# Fitting a minibinder to a DUF7344 protein

How does a small protein cover a surface where oily side chains lie among threonines and charged groups? It must shield the hydrocarbon from water without leaving buried polar atoms short of partners. That is the problem posed by a largely helical site on our target, a DUF7344 domain-containing protein from Halobacteria. Every structure and binding change here is a computer's prediction, not an experimental observation.

Target sequence: MTGTESFENPVSELHHALRATRRRTVVSLLTNSEEATIPVRSLAREIAAEEHSIPTAAASGEPYRNVYNALSQTHLPTLSSTGVIIYDPKRQKISAGPNLTVAYIIIEMTRPTVTLLFDQPEQRMGEQIMTD

Starting binder, 91 residues: SEEEERKEIFQAFFDFYVDSAKDPDEEKFEKKNEELKKELIKFRVKRKKEENPDFTEEDEEEVKEETEEYLKESKKVYKKLAKFLEEEKNQ

This is the structural model for those sequences.
Amino acid sequence: MTGTESFENPVSELHHALRATRRRTVVSLLTNSEEATIPVRSLAREIAAEEHSIPTAAASGEPYRNVYNALSQTHLPTLSSTGVIIYDPKRQKISAGPNLTVAYIIIEMTRPTVTLLFDQPEQRMGEQIMTD
Amino acid sequence: SEEEERKEIFQAFFDFYVDSAKDPDEEKFEKKNEELKKELIKFRVKRKKEENPDFTEEDEEEVKEETEEYLKESKKVYKKLAKFLEEEKNQ
């Protein structure tokens, strides 16, 4: 799967990979992390907290599980297939892929448009709109 | 609906920025960016008029100016991306 998509048009594949708000948040969280790897559970808590406007410590239950399942089943495999991240599904953690830097620059480029469309200050943890 | 229009405008900007970075051309970028800026201003003005019955022509100019100021940042980052991709070709 991943080998076929990576050889044709890396920027086109980044286009698809970055259309989802949750995937853009993952890219931002990993780019801004001081750690080389991030557990999927940490990603799920941060994203669920952001989506519900609550502290990360309060992100649990169904909001957390919904995000965790979407990450593991769809979003992280999608980001991995484009080289944005390296996803370890057995250990449920991610690390930087070779295309992470360019993916983040694309997100940074669109951030002013997000702010203007939603009249919202940019999020500290991520640079996305709440759209899925 | 408003949500569909918001999503379409965002998607148009996203698609444009990504596609433009693949084959950088400042004049082409500026022309297309101006087209999308007008659509964004139109959307923002419409929304603010619906929220504020006292919305004035001066308020409309403020929306235009704010939109232009924010999109200048996008252009700076576009140039950064174009440079980054050019350097990767040379490696």

Each mutant is made from and compared with the reference, the best design so far. Mutations always belong to the binder, and target residues are identified as such.

## 1. Y17T, K22Q, K48Y, L71R

On helix 1, Y17 rests against target M109 and T110, and K22 against target V11. K48 on helix 2 has no lasting target contact, while L71 on helix 3 grazes target T113 and L116. What happens when all four change?

Prediction: The mutant is predicted to be deleterious. Its position on the target is too uncertain for contacts to explain why.

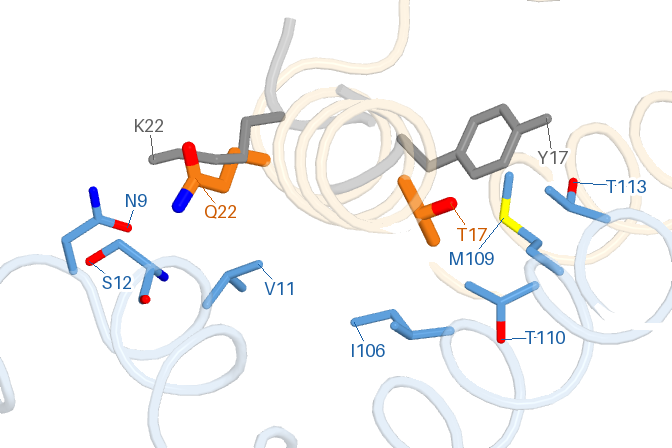
K22Q and Y17T, with old side chains gray and new ones orange, beside target residues in blue, including V11, M109 and T110. Only one of the repeated predictions is pictured each time, with dashes for its possible hydrogen bonds; the text counts only contacts that most of the models share.

## 2. Q11Y, Y17I

Q11 on helix 1 lies against target R19, and Y17 covers target M109 and T110. What if the first position gains a ring and the second loses one?

Prediction: This exchange is predicted to be deleterious, again without a reliable placement. Isoleucine, like threonine, branches at the beta carbon, which may suit this helix poorly, though Q11Y could also contribute.

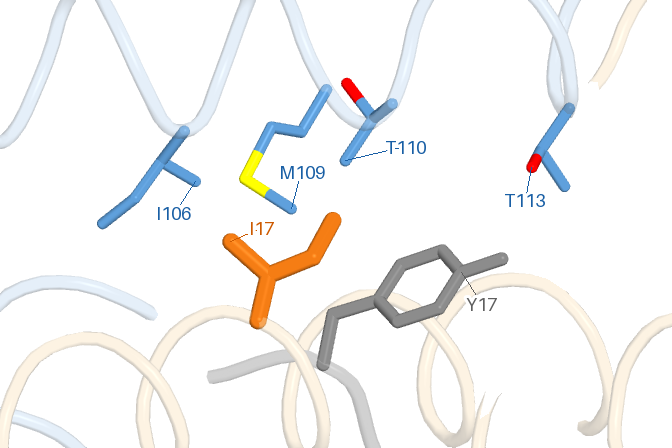
Y17I with target I106, M109, T110 and T113.

## 3. Q11D, F14L

Q11 meets target R19. One turn along, F14 sits among target H15, L18, I106 and T110. How do an acid and a smaller hydrophobe fare?

Prediction: The pair is predicted to be strongly beneficial and becomes the reference. D11 stays against target R19, and binder L14 contacts target L18 and R19. Opposite charges probably help, and leucine may fit more easily than a rigid ring, but their contributions cannot be separated.

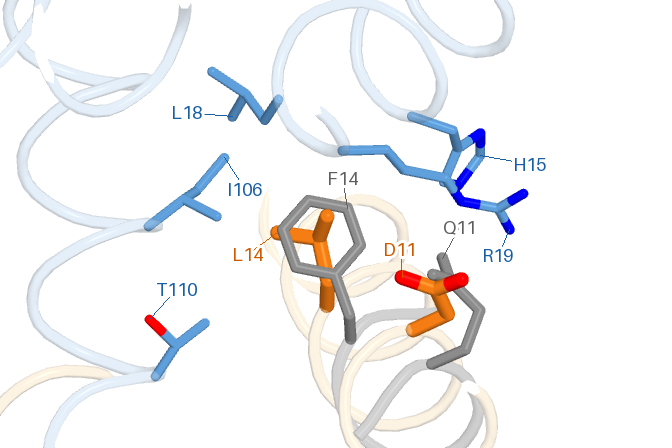
F14L and Q11D near target H15, L18 and R19.

## 4. L14V, L71A

Binder L14 now touches target L18 and R19, while L71 leans on target L116. What does shortening both leucines do?

Prediction: The effect is predicted to be strongly deleterious, and no dependable arrangement emerges. Valine may lack the necessary reach, and alanine may give up useful packing.

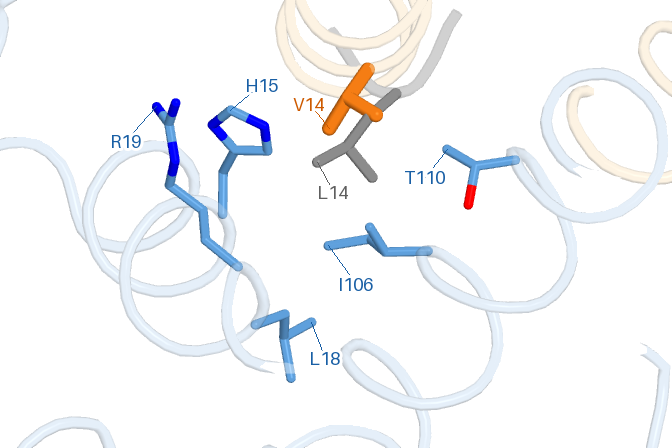
L14V among target H15, L18, R19, I106 and T110.

## 5. E73Q, E88D

On helix 3, E73 lies against target P112, and E88 only brushes target P98. Does it matter if one loses its charge and the other a carbon?

Prediction: The mutations are predicted to be neutral and are not kept. Q73 just grazes target P112 and D88 has no steady partner, suggesting that both positions are peripheral.

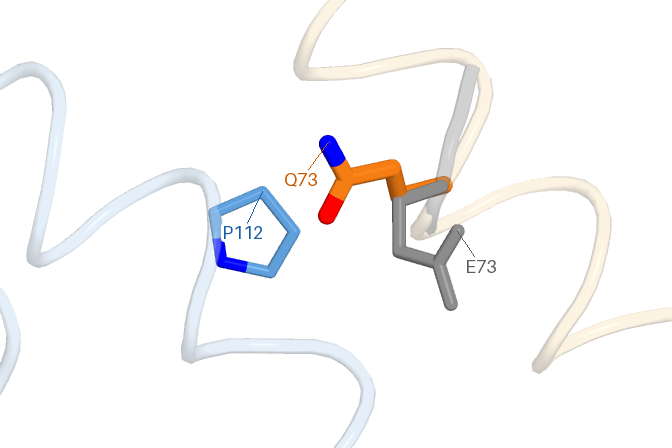
E73Q beside target P112.

## 6. E61K, Y70K, V77A, F84Y

Along helix 3, Y70 contacts target T115 and L116, V77 meets target E108 and M109, and F84 covers target T101, V102 and I105. E61 has no regular target partner. How does this helix take four substitutions?

Prediction: Together they are predicted to be deleterious. The three interface positions keep their partners, and K70 adds target P112, so the contacts offer no clear explanation. Lysine and tyrosine may bring unwelcome polarity to largely nonpolar patches.

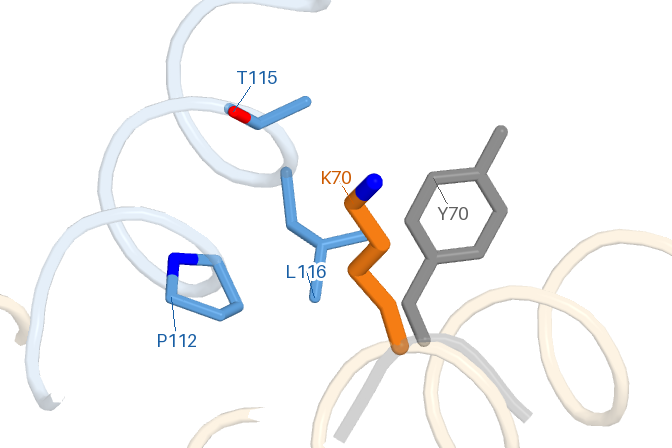
Y70K with target P112, T115 and L116.

## 7. Y17A, V77A

Y17 packs against target M109 and T110 and now hydrogen bonds to the former's backbone. V77 touches target E108 and M109. What follows when both shrink to a methyl group?

Prediction: The double alanine mutant is predicted to be beneficial and is the new reference. A17 still touches target M109, A77 keeps both partners, and D11 gains a salt bridge to target R19. Small, helix-favoring alanine may allow a fit at position 17 that branched threonine and isoleucine do not, although none is tested alone.

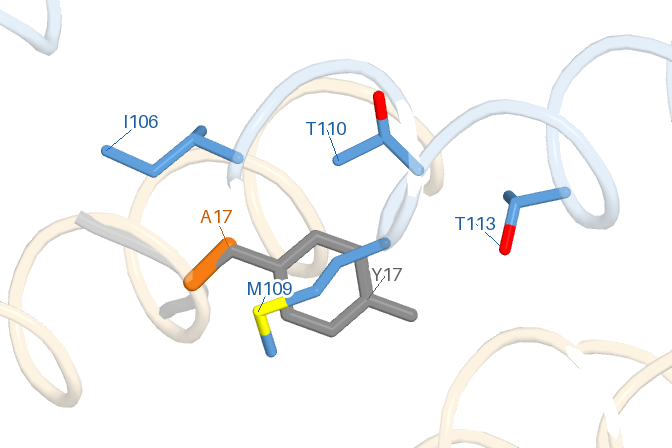
Y17A near target I106, M109, T110 and T113.

## 8. D19S, L81V

D19 on helix 1 makes no persistent target contact, whereas L81 on helix 3 rests on target I105. How do smaller residues compare?

Prediction: They are predicted to be deleterious. S19 skims target V11 and V81 still reaches target I105, but binder K80 loses its contact with that isoleucine and its salt bridge to target E108. Valine may alter how helix 3 sits.

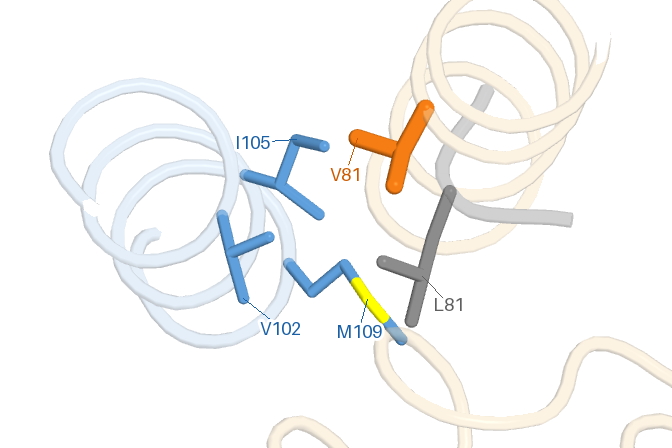
L81V with target V102, I105 and M109.

## 9. I9M, R44H

I9 on helix 1 contacts target L117, and R44 on helix 2 contacts target L116. What do methionine and histidine make of these neighboring leucines?

Prediction: This mutant is predicted to be neutral, so the reference stands. M9 retains target L117, and H44 hydrogen bonds to the backbone of target L116. Lost packing, including binder F13 against target T113, may offset that bond.

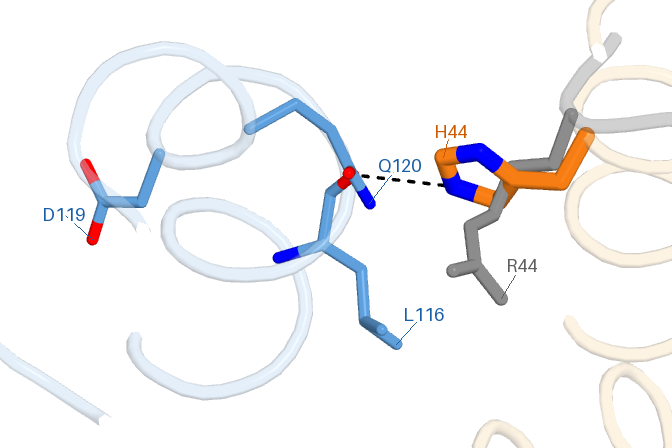
R44H near target L116, D119 and Q120.

## 10. K22H, A77E

K22 touches target V11, and A77 sits against target E108 and M109. What comes of a histidine at the first site and an acid at the second?

Prediction: The combination is predicted to be neutral and is set aside. H22 moves to target P10. E77 keeps both partners despite sharing a charge with target E108, and binder K80 loses its salt bridge. That bridge therefore seems dispensable, and its loss alone probably does not explain mutant 8.

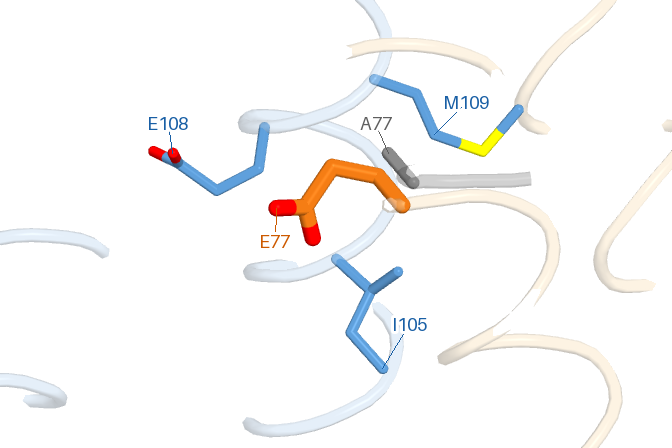
A77E beside target I105, E108 and M109.

## 11. L14I, L81W

Binder L14 nestles among target H15, L18, R19 and T110, while L81 meets target I105. How do an isomer and a large ring perform in their places?

Prediction: The result is predicted to be deleterious. I14 loses target L18 and R19. W81 adds target V102, but binder F84 loses target T101. Taken with L14V, this hints that beta branching suits position 14 poorly, though tryptophan's bulk may also cost something.

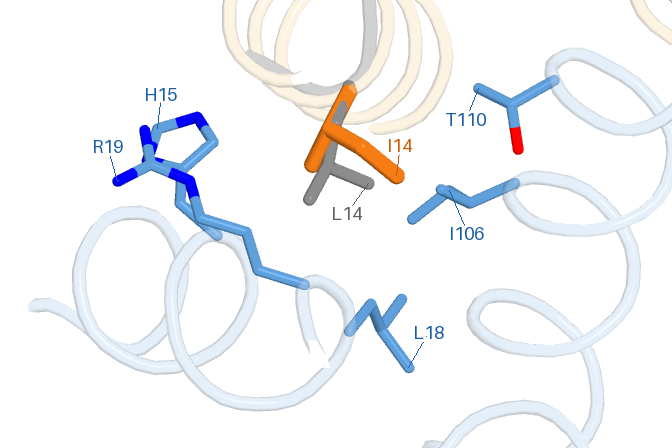
L14I with target H15, L18, R19, I106 and T110.

## 12. F10Y, F13Y, Y70F, L71A

On helix 1, F10 contacts target R24 and V114, and F13 contacts target T113. Y70 covers target P112, T115 and L116, and L71 grazes target P112 and T113. What if we add two hydroxyls, remove another and trim the leucine?

Prediction: These changes are predicted to be strongly deleterious. Y10 hydrogen bonds to target R24 and touches target T110 and V114, while Y13 shifts to target T110. F70 keeps its partners, and A71 has none. Burying hydroxyls may cost more than the new bond repays, but L71A remains a suspect too.

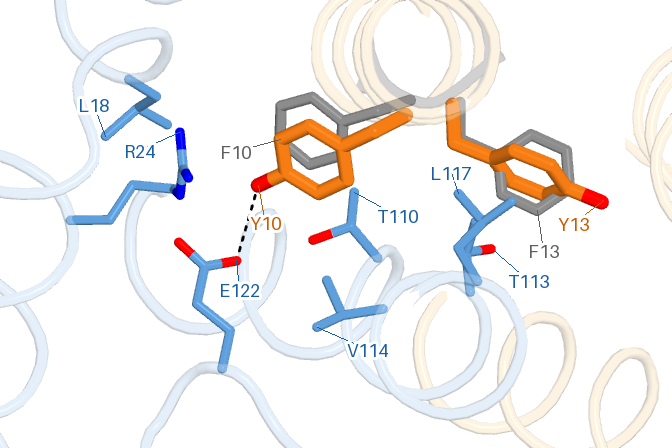
F10Y and F13Y near target R24, T110, T113 and V114.

## 13. F10A, A21V, K48L, F84I

F10 lies against target R24 and V114, and F84 against target T101, V102 and I105. A21 on helix 1 touches target I106, and K48 lacks a steady partner. What happens if all four become aliphatic?

Prediction: The set is predicted to be strongly deleterious. A10 merely brushes target L117, and I84 target T101 and I105. V21 adds target V102, while L48 stays unengaged. Losing the broad surfaces of both rings is a likely cause.

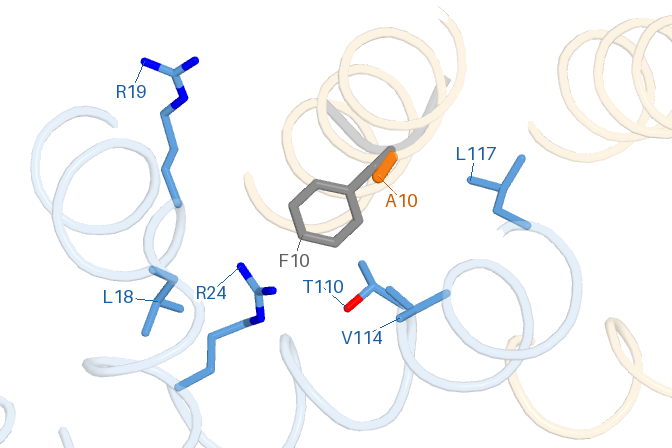
F10A with target residues including R24, V114 and L117.

## 14. F29Y, K37M, E51K, D59T

F29 on helix 2 touches target M109. K37 and E51 on that helix, and D59 on helix 3, make no sustained target contact. What do mutations mostly outside the interface do?

Prediction: They are predicted to be beneficial, and all four enter the reference. Y29 only grazes target M109, while binder S74 gains packing against it. The contacts do not readily explain the gain, which might involve the binder's own fold or charge.

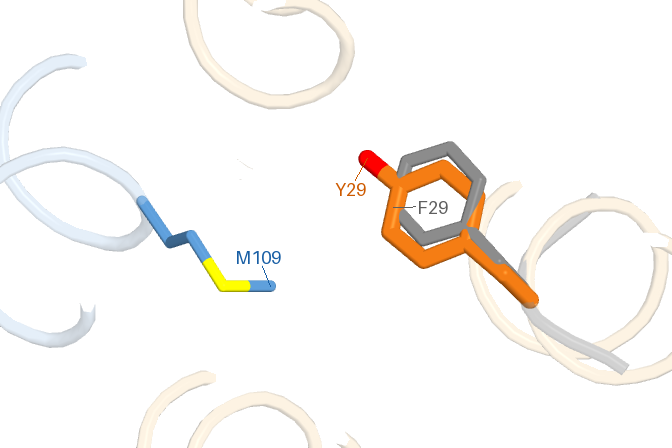
F29Y beside target M109.

## 15. A21V, L71K

A21 sits against target I106, and L71 lightly touches target P112 and T113. How are added bulk at one and added charge at the other received?

Prediction: This pair is predicted to be deleterious. V21 also reaches target V102, K71 makes no steady contact, and binder S74 loses its packing against target M109. Valine may crowd the interface, or leucine may be needed within the binder.

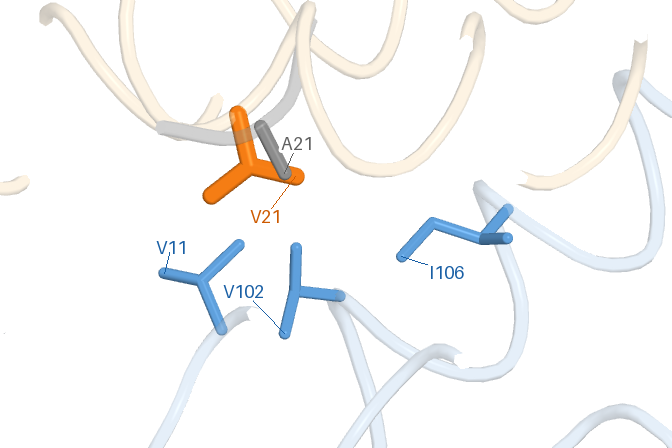
A21V with target V11, V102 and I106.

## 16. R6W, F13H, A21R, F84I

R6 on helix 1 hydrogen bonds to the backbone of target L117 and packs against it and target F118. F13 meets target T113, A21 target I106, and F84 target T101, V102 and I105. What does redistributing rings and charge do?

Prediction: The mutant is predicted to be strongly deleterious. W6 keeps the packing but loses the bond, R21 shifts to target V102, and I84 retains only target I105. H13 hydrogen bonds to target T113 and the backbone of target M109, apparently too little to repay the other losses.

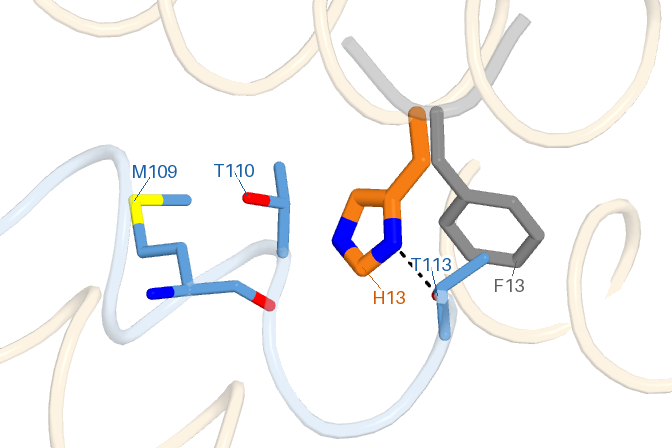
F13H near target M109, T110 and T113.

## What this target wants

The best design overall is mutant 14, carrying Q11D, F14L, Y17A, F29Y, K37M, E51K, D59T and V77A. It is predicted to bind far better than the start, with a confidently modelled interface.

Final sequence: SEEEERKEIFDAFLDFAVDSAKDPDEEKYEKKNEELMKELIKFRVKRKKEKNPDFTEETEEEVKEETEEYLKESKKAYKKLAKFLEEEKNQ

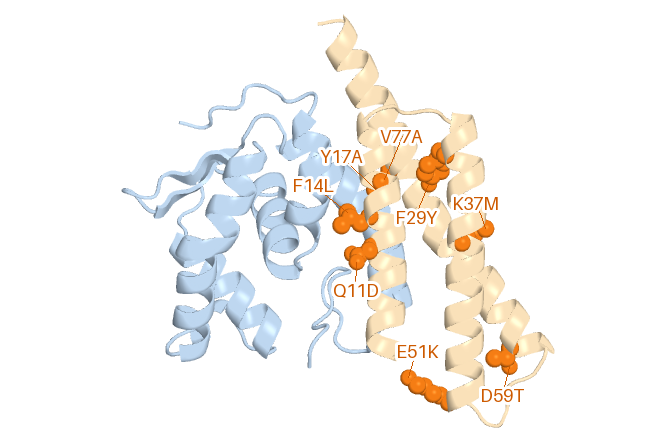
The final complex, with the target pale blue, the binder pale orange and side chains that differ from the start as orange spheres.

Because mutations come in groups, preferences at single positions are inferences. On helix 1, the predictions favor phenylalanines at 10 and 13 against target V114 and T113, an acid at 11 facing target R19, leucine at 14 beside target L18, and alanines at 17 and 21. V18, never varied, adds nonpolar packing, and R6 bonds to the target backbone.

Helix 2 covers target L116 and L117 with L40, F43 and R44. On helix 3, S74 bonds to the backbone of target M109, and the favored design keeps rings at 70 and 84 and leucine at 81. Positions 73, 77 and 88 appear more tolerant.

The predictions disfavor beta-branched residues at 14, 17, 21 and 81, polar rings at 10 and 13, and loss of the ring at 10 or 84. Every mutant replacing L71 also fares worse, despite its light contact with the target. Overall, they favor well-fitted nonpolar packing with a complementary charge beside it over simply adding hydrogen bonds.